# Mutating a minibinder against prefoldin subunit alpha

The target is prefoldin subunit alpha from Candidatus Bathyarchaeota, part of a chaperone that captures unfolded proteins. The site spans helices bearing both nonpolar and charged side chains, along with neighbouring strands and a loop.

Target sequence: MSGEKTSEKEETLRRLIAELRLMQSSAEVLQRRLELLRSMEAELRIAESALKALRDVEEGTPILIPIGGGTYIDAKIGALKRVIVGVGADVSVEMEPEKALEDLSNRLEEVERASRAVEQQLEQLLTQMEIHQEGISRLAAELRGRAGVRET

Starting binder, 93 residues: MSVKEEADAGLDEVEEEAKEIEPQSPFLAFPKRRLLRAIRLVREYIKEDEKPNAEEYQIMIERLRKELRKLQEQEREEMERAERFERARGRGR

Modelled complex:
Amino acid sequence: MSGEKTSEKEETLRRLIAELRLMQSSAEVLQRRLELLRSMEAELRIAESALKALRDVEEGTPILIPIGGGTYIDAKIGALKRVIVGVGADVSVEMEPEKALEDLSNRLEEVERASRAVEQQLEQLLTQMEIHQEGISRLAAELRGRAGVRET
Amino acid sequence: MSVKEEADAGLDEVEEEAKEIEPQSPFLAFPKRRLLRAIRLVREYIKEDEKPNAEEYQIMIERLRKELRKLQEQEREEMERAERFERARGRGR
């Protein structure tokens, strides 16, 4: 009876440790994916703001185009009848500015929802990992205490 | 078949395969939706294109197909990871 309960505690401890290691790996994956989603959100917000500002710019308005190294060239805004939108997979298509703006807005909403979902998963996982760690610490102390009694 | 009809058939093939992907997590569900969005936007662009270009369309479709293959590989990896996790939890069954 007593040896059987000790063996069950040792098996439970090993199981909790194995589960915690898998949770740690999953948490790292979630964190990296959240960082990617946050980066995408920032880029999409910049694009949305720029396209909104360009709606109010007349054809022929002077602009500066950066060519790198702190160097710019002069250009003029064209008719802005079409914008080129990257849609993924190294594919780009032309579309009207209002359609592109609607698409950017929809993409922002989707990325924000995905980020929020990953954040919730990560918080839930971190909470469960804390519970596992507490259980591990408790069982380890119990088994250690039994070992000390046996030595006496 | 016209240039546009051939491209539409190629997009149908990619779209059907993309819809068959069954995400196990948001990490695959989001990319799947993005691929389907890309297919829709390419289809709309081709429909409205004033100067059909078969070579351009085939490049677009090939790139979409390459992305599809990446997602299919990710689907397999997610299934394998889920199986390893279940074995670790179910040890002794």

All structures and outcomes here are computed rather than measured, with each mutation's effect inferred from a predicted interface. Mutations are always in the binder, and each round is compared with the working design, the best so far.

## Round 1

Problem: Binder Arg63 lies against target Asp90 and Val91, hydrogen bonding to the Asp90 backbone, while binder Arg84 has no stable contact. If Arg63Lys and Arg84Glu were made, would binding suffer?

Solution: No, it is predicted to hold steady, and neither is kept. Lysine preserves those contacts and adds a salt bridge to target Asp90, but binder Leu64 loses target Val91. The new Glu84 stays unengaged.

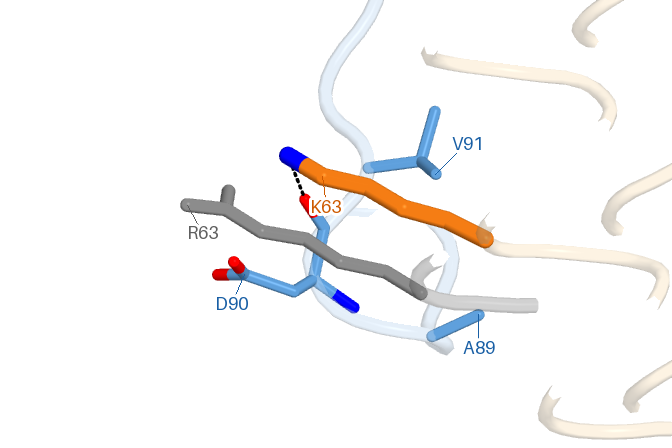
Arg63Lys with target Ala89, Asp90 and Val91; close-ups show the old side chain gray, the new one orange and target residues blue. Dashes in these pictures mark polar contacts in a single prediction; some don't hold up in repeat predictions, and the text doesn't count them.

## Round 2

Problem: Binder Leu41 rests on target Val87 and Met95, while binder Gln58 has no lasting partner. Do Leu41Asp and Gln58Ala give better affinity than the working design has?

Solution: No, predicted affinity is poorer. Aspartate keeps target Val87 but loses Met95 and sits near the negative Asp103, while binder Arg33 loses its salt bridge to target Glu110. Lost packing and repulsion may be costly in this setting.

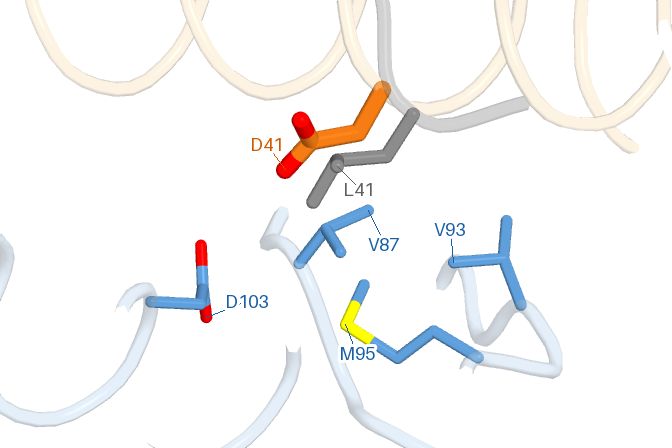
Leu41Asp with target Val87, Val93, Met95 and Asp103.

## Round 3

Problem: Leu41Asp again replaces the leucine on target Val87 and Met95, now with Arg89Ser at a position lacking steady contact. Might this pair make a weaker binder?

Solution: Yes, a weaker one in the prediction. The new Ser89 meets target Glu19, but the aspartate again neighbours target Asp103, and the bridge to target Glu110 is again lost. Leu41Asp, shared with round 2, is the likelier cause.

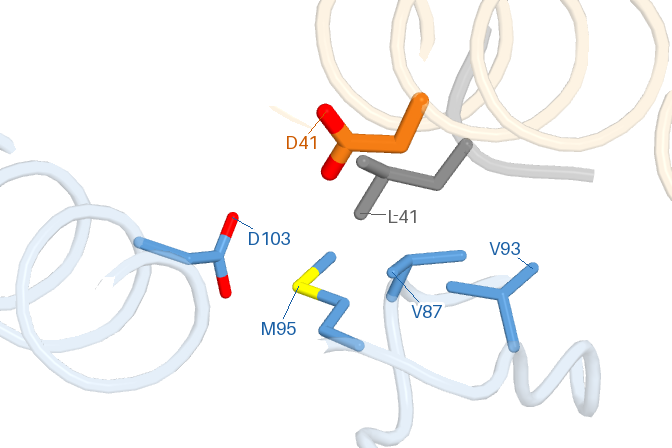
Leu41Asp among target Val87, Val93, Met95 and Asp103.

## Round 4

Problem: Binder Arg37 forms a salt bridge with target Asp103 and lies along target Arg107. Binder Arg63 touches target Asp90 and Val91, and binder Glu67 touches target Ala89. What is the verdict on Arg37Tyr, Arg63Glu and Glu67Asp: help, hindrance or neither?

Solution: A large predicted hindrance. The binder cannot be placed reliably, so its new contacts are unknown. Removing one arginine beside a target aspartate and reversing the charge of another could both contribute.

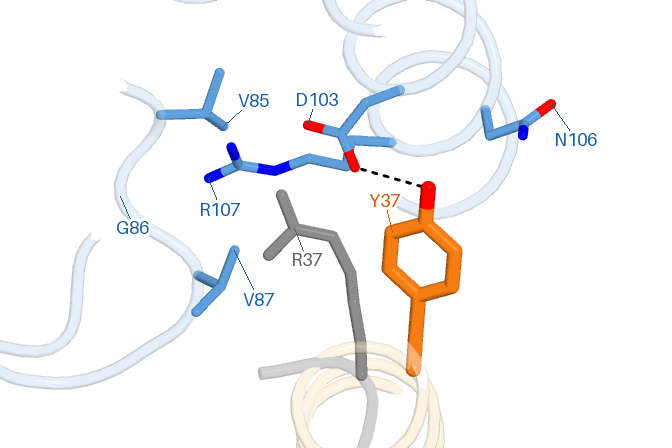
Arg37Tyr with target Val85, Gly86, Val87, Asp103, Asn106 and Arg107.

## Round 5

Problem: Binder Arg34 grazes target Met40 and Val87, binder Arg37 pairs with target Asp103, and binder Ala38 sits on target Val87. If Arg34Met, Arg37Glu and Ala38Ile were made, would binding suffer?

Solution: No, modelled binding holds steady, and the working design stays. Methionine lies against target Arg107, and isoleucine covers target Val87 and Gly88. This added packing may offset placing glutamate near target Asp103.

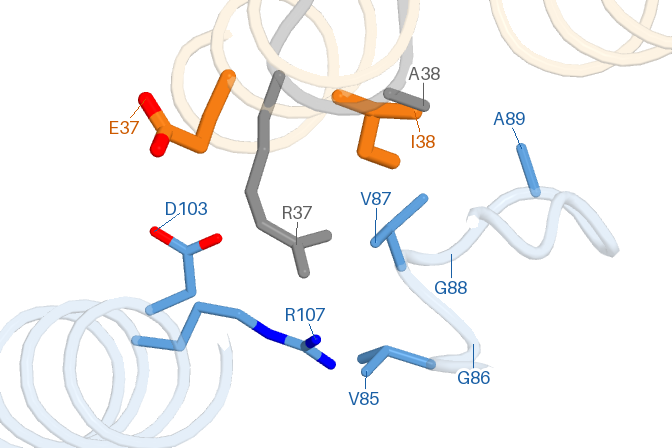
Arg37Glu and Ala38Ile with target Val85, Gly86, Val87, Gly88, Ala89, Asp103 and Arg107.

## Round 6

Problem: Binder Phe27 leans on target Arg33, binder Arg37 meets target Asp103 and Arg107, and binder Arg89 has no regular partner. Do Phe27Tyr, Arg37Phe and Arg89His improve affinity?

Solution: No, computed affinity is far poorer, with no dependable binding geometry. An aromatic ring at binder position 37 is a suspect shared with round 4, though neither round isolates it.

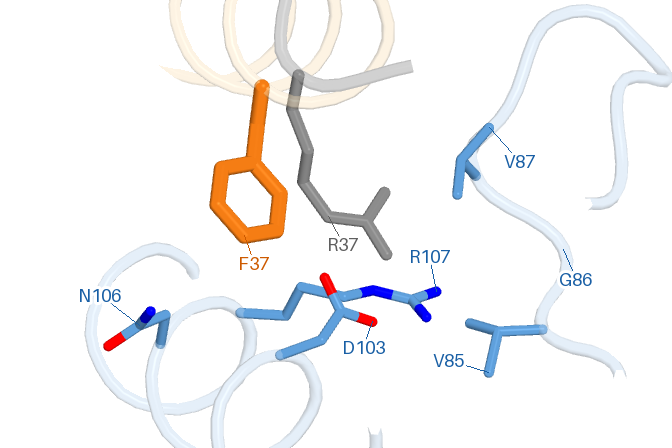
Arg37Phe with target Val85, Gly86, Val87, Asp103, Asn106 and Arg107.

## Round 7

Problem: Binder Phe30 nestles against target Leu37, Met40 and Glu110, while binder Arg37 bridges to target Asp103. Might Phe30Asn and Arg37Trp weaken the binder?

Solution: Yes, it is predicted to be weaker, and its placement is uncertain. A small polar asparagine probably cannot replace the ring's nonpolar packing, and tryptophan may fit poorly where a flexible arginine lies.

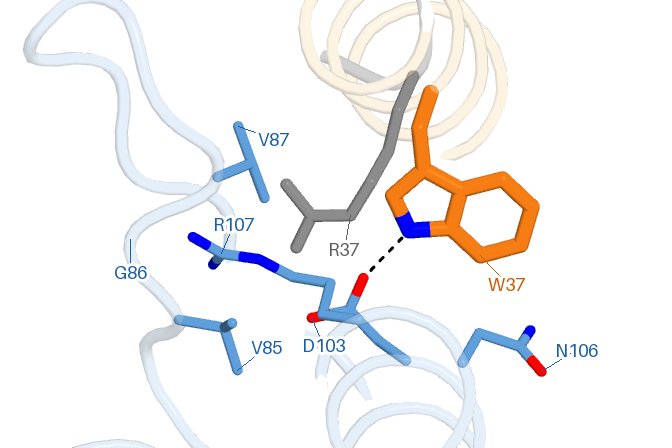
Arg37Trp with target Val85, Gly86, Val87, Asp103, Asn106 and Arg107.

## Round 8

Problem: Binder Arg34 brushes target Met40 and Val87, binder Val42 skims target Val87, Val91 and Val93, and binder Leu64 rests on target Val91. Are Arg34Gln, Val42Phe and Leu64Ser a help, a hindrance or neither?

Solution: A hindrance to predicted binding, leaving no trustworthy arrangement to inspect. Phenylalanine might crowd the target's valines and serine might remove useful nonpolar surface, but the effects cannot be separated.

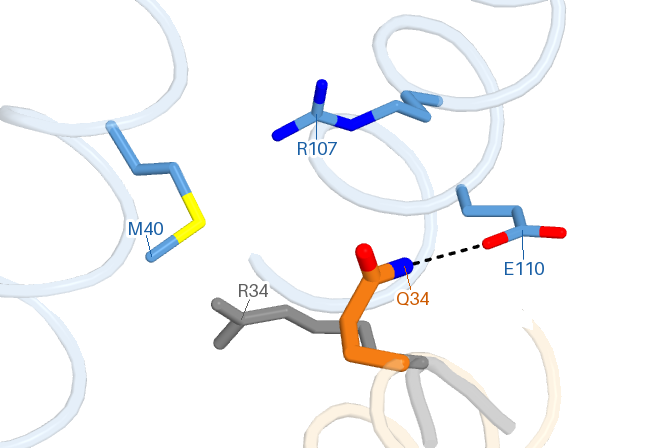
Arg34Gln with target Met40, Arg107 and Glu110.

## Round 9

Problem: Binder Ile21, Glu86 and Arg89 make no persistent target contacts. If Ile21Val, Glu86Gly and Arg89Ser were made, would binding suffer?

Solution: No, it is expected to stay level, so the starting sequence remains the working design. Of the new residues, only serine reaches the target, at Glu19, with no evident net benefit.

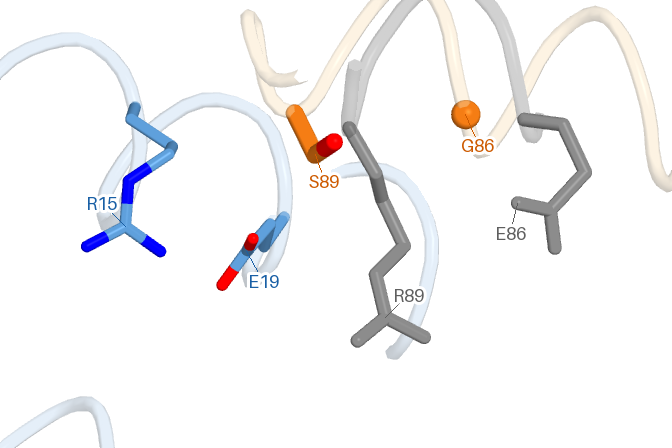
Arg89Ser and Glu86Gly with target Arg15 and Glu19.

## Round 10

Problem: Binder Arg34 grazes target Met40 and Val87, binder Leu41 rests on target Val87 and Met95, and binder Arg89 lacks a steady partner. Do Arg34Asp, Leu41Asp and Arg89Ser give better affinity?

Solution: Yes, predicted affinity is better, and all three enter the working design. The new Asp34 forms a salt bridge with target Arg107, and binder Arg37 gains a hydrogen bond to the target Val87 backbone. Binder Asp41 still neighbours target Asp103, and binder Ser89 meets target Glu19.

Only Arg34Asp distinguishes this variant from round 3, so it earns the credit. Replacing a positive side chain with a negative one probably suits target Arg107.

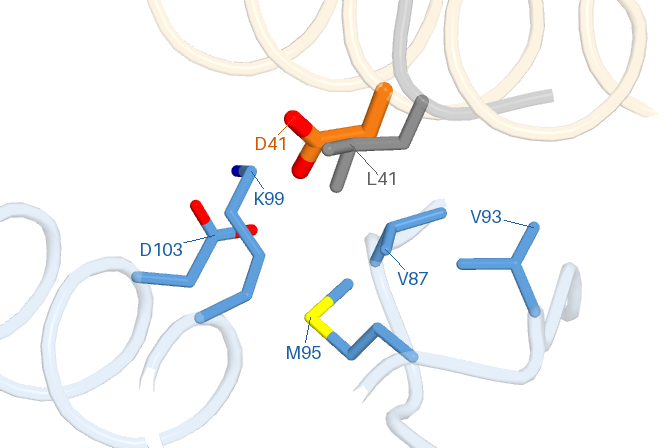
Leu41Asp with target Val87, Val93, Met95, Lys99 and Asp103.

## Round 11

Problem: Binder Arg37 hydrogen bonds to the target Val87 backbone, binder Asp41 touches that valine, and binder Ala88 meets target Ala18. Might Arg37Glu, Asp41Asn and Ala88Gln make a weaker binder?

Solution: Yes, far weaker as modelled, with no reliable placement. Glutamate cannot donate arginine's hydrogen bond. It is tolerated in round 5, however, so any cost probably depends on its neighbours, and the other mutations may share the blame.

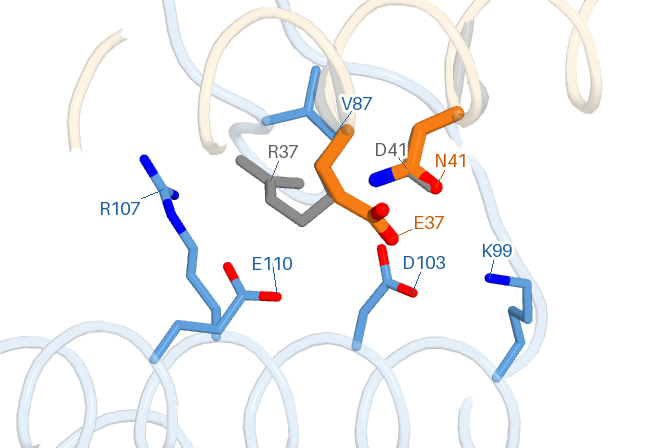
Arg37Glu and Asp41Asn, with the variant laid onto the earlier design's pose, beside target Val87, Lys99, Asp103, Arg107 and Glu110.

## Round 12

Problem: Binder Pro26 sits against target Ala117 and Gln121, while binder Arg37 engages target Val87 and Arg107. What is the verdict on Pro26Lys with Arg37Phe?

Solution: A large hindrance to computed binding, with the binder's position unresolved. Another setback involving an aromatic residue at binder position 37 suggests that rings suit it poorly, although losing proline could also matter.

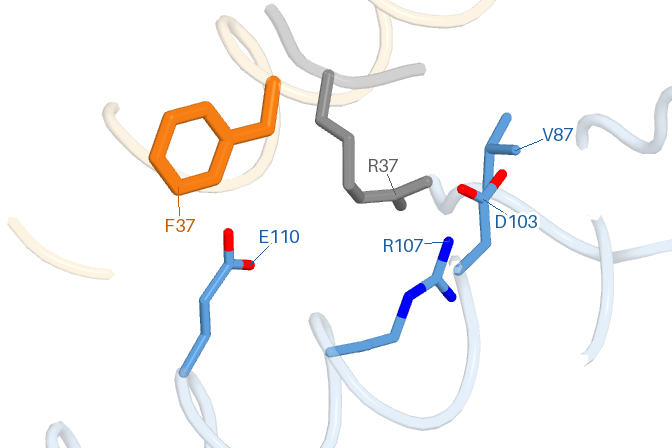
Arg37Phe with target Val87, Asp103, Arg107 and Glu110.

## Round 13

Problem: Binder Tyr45 lies on target Val93, binder Arg63 holds target Asp90 and Val91, and binder Arg81 skims target Ser26 and Val29. If Tyr45Glu, Arg63Leu and Arg81Ile were made, would binding suffer?

Solution: Yes, predicted binding suffers, and the binder sits differently. Leucine only brushes target Ala89 and Val91, while the other new residues find no stable partners. Losing the ring and the hydrogen bond to target Asp90 plausibly loosens the hold on the strands and loop.

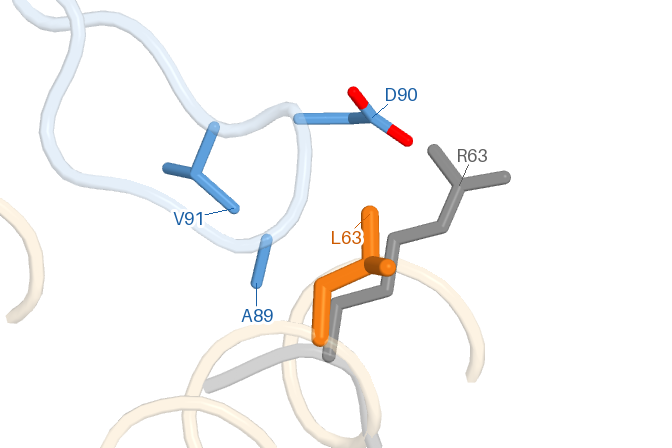
Arg63Leu, with the old binder laid onto the new pose, beside target Ala89, Asp90 and Val91.

## Round 14

Problem: Binder Phe27 contacts target Val29, Leu30 and Arg33, while binder Arg37 engages target Val87 and Arg107. Do Phe27Lys and Arg37Leu improve affinity?

Solution: No, modelled affinity is poorer. Lysine retains only target Val29, and leucine hardly reaches target Glu110. The binder shifts, moving its Phe30 from target Leu37 and Met40 to target Leu30 and Arg33. Either replaced residue may help keep the binder's second helix aligned.

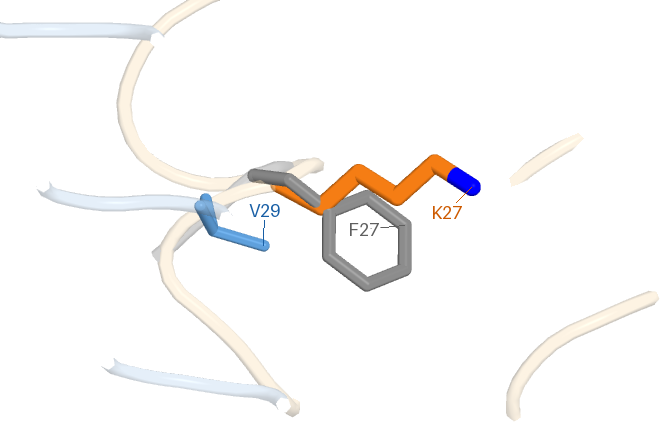
Phe27Lys, with the old binder laid onto the new pose, beside target Val29.

## Round 15

Problem: Binder Arg63 touches target Asp90 and Val91, and binder Ala88 touches target Ala18. Might Arg63Lys and Ala88Val weaken the binder?

Solution: It is in fact predicted to be stronger, and both mutations are kept. Lysine retains the backbone hydrogen bond to target Asp90 and adds a salt bridge with it. Valine spreads across target Ala18, Glu19 and Leu22. Since Arg63Lys brings no gain alongside Arg84Glu in round 1, valine's larger nonpolar surface may matter more, but it is never tested alone.

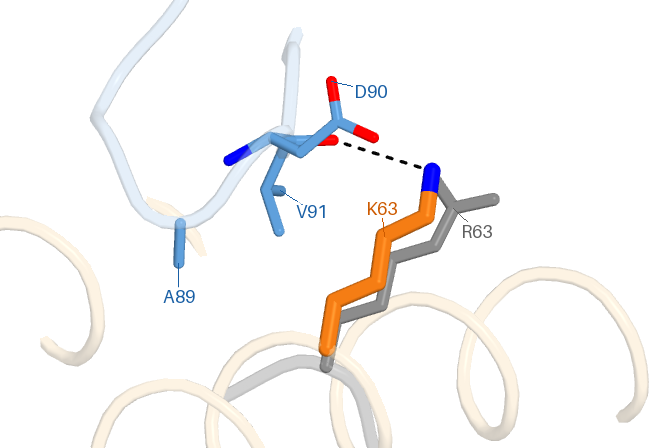
Arg63Lys with target Ala89, Asp90 and Val91.

## Round 16

Problem: Binder Asp41 now bridges to target Lys99 beside target Val87 and Asp103, binder Ser89 hydrogen bonds to target Glu19, and binder Glu6 has no lasting contact. Are Glu6Ile, Asp41Leu and Ser89Arg a help, a hindrance or neither?

Solution: Neither, in the prediction, and none is kept. Leucine rests on target Val87, arginine rests on target Glu19, and isoleucine stays unengaged. Removing the aspartate removes both an attraction and a repulsion, which may roughly cancel.

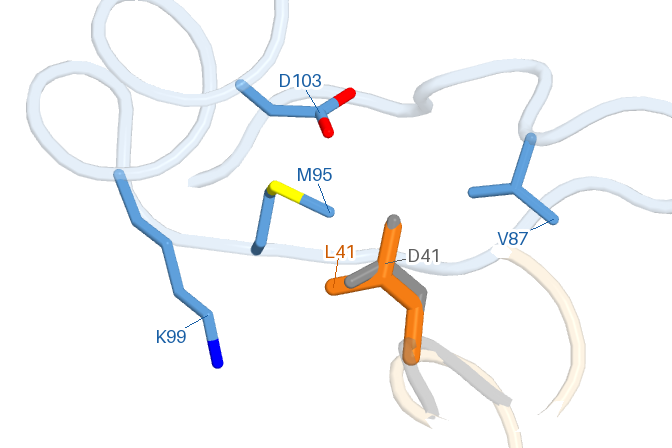
Asp41Leu with target Val87, Met95, Lys99 and Asp103.

## Round 17

Problem: Binder Ala9, in the first helix, and Pro31, in the second, have no stable target contacts. If Ala9Ile and Pro31Glu were made, would binding suffer?

Solution: No, predicted binding improves greatly, and both join the working design. Neither new residue holds the target, yet binder Phe27 gains target Leu36 and Leu37, and binder Glu78 forms a salt bridge with target Arg33.

Contacts at the mutated positions do not explain the gain. Proline cannot donate a backbone hydrogen bond, so replacing it may regularize the helix, while isoleucine might improve the binder's internal packing.

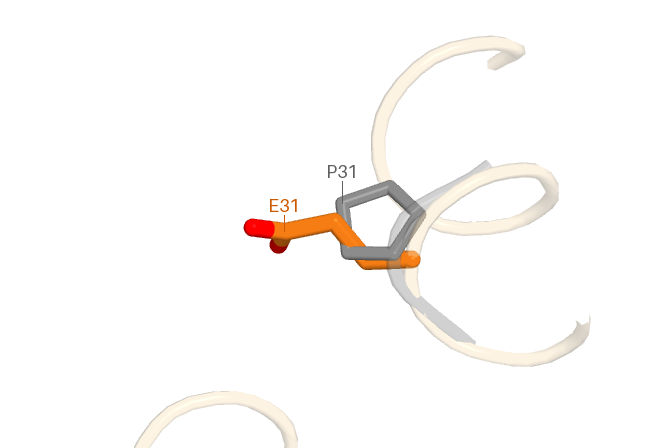
Pro31Glu, with no target residue close enough to be drawn.

## Round 18

Problem: Binder Glu67 lies against target Ala89, and binder Ser89 now only grazes target Arg15 and Glu19. Do Glu67Arg and Ser89Arg give better affinity?

Solution: No, expected affinity is about equal, and neither is kept. The new Arg67 retains target Ala89, while binder Arg89 forms a salt bridge with target Glu19. Competition from water may limit that bridge's value.

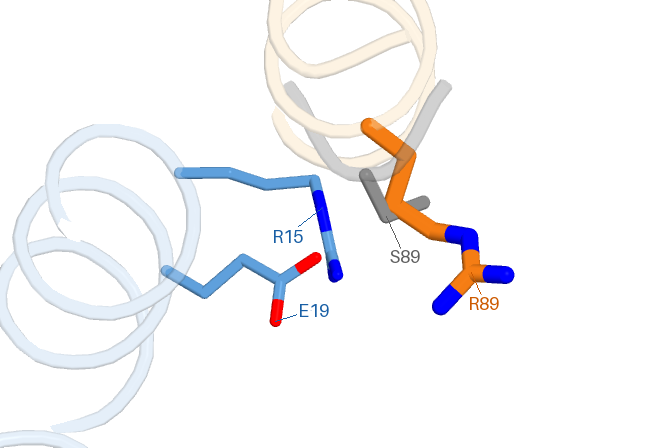
Ser89Arg with target Arg15 and Glu19.

## What the target wants from a binder

The best design comes from round 17 and is predicted to bind far better than the start. It carries Ala9Ile, Pro31Glu, Arg34Asp, Leu41Asp, Arg63Lys, Ala88Val and Arg89Ser.

Final sequence: MSVKEEADIGLDEVEEEAKEIEPQSPFLAFEKRDLLRAIRDVREYIKEDEKPNAEEYQIMIEKLRKELRKLQEQEREEMERAERFERVSGRGR

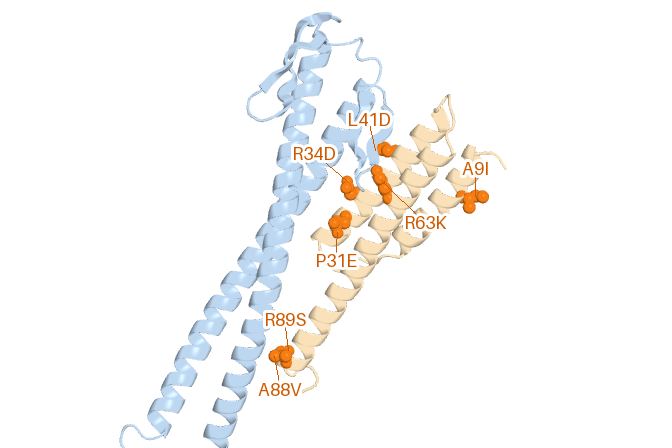
The final complex, with the target pale blue, the binder pale orange and side chains that differ from the start as orange spheres.

The predictions favor nonpolar packing along the target's helices. Binder Pro26 meets target Ala117 and Gln121, while binder Phe27 and Phe30 cover a patch including target Leu36, Leu37, Met40, Val111, Ala114 and Val118. Binder Phe85 and Val88 gather around target Leu22. On the strands, binder Ala38, Tyr45, Met60 and Leu64 cover target Val87, Val91 and Val93.

They also favor complementary charges, most clearly aspartate at binder position 34 facing target Arg107. Further salt bridges join binder Arg33 to target Glu110, binder Asp41 and Glu44 to target Lys99, binder Lys63 to target Asp90, and binder Glu78 to target Arg33. Arginine is the safest choice at binder position 37. Binder position 89 accepts serine or arginine, and position 41 appears to accept leucine or aspartate once Asp34 is present. Away from direct contact, binder Ile9 and Glu31 are favored as a pair.

The predictions disfavor variants with an aromatic ring at binder position 37, or with Asp41 in the absence of Asp34. They also disfavor those that trade binder Phe27, Phe30, Tyr45 or Leu64 for charged or small polar residues, or lose the positive charge at position 63. Each of these warnings rests on mutations made in combination.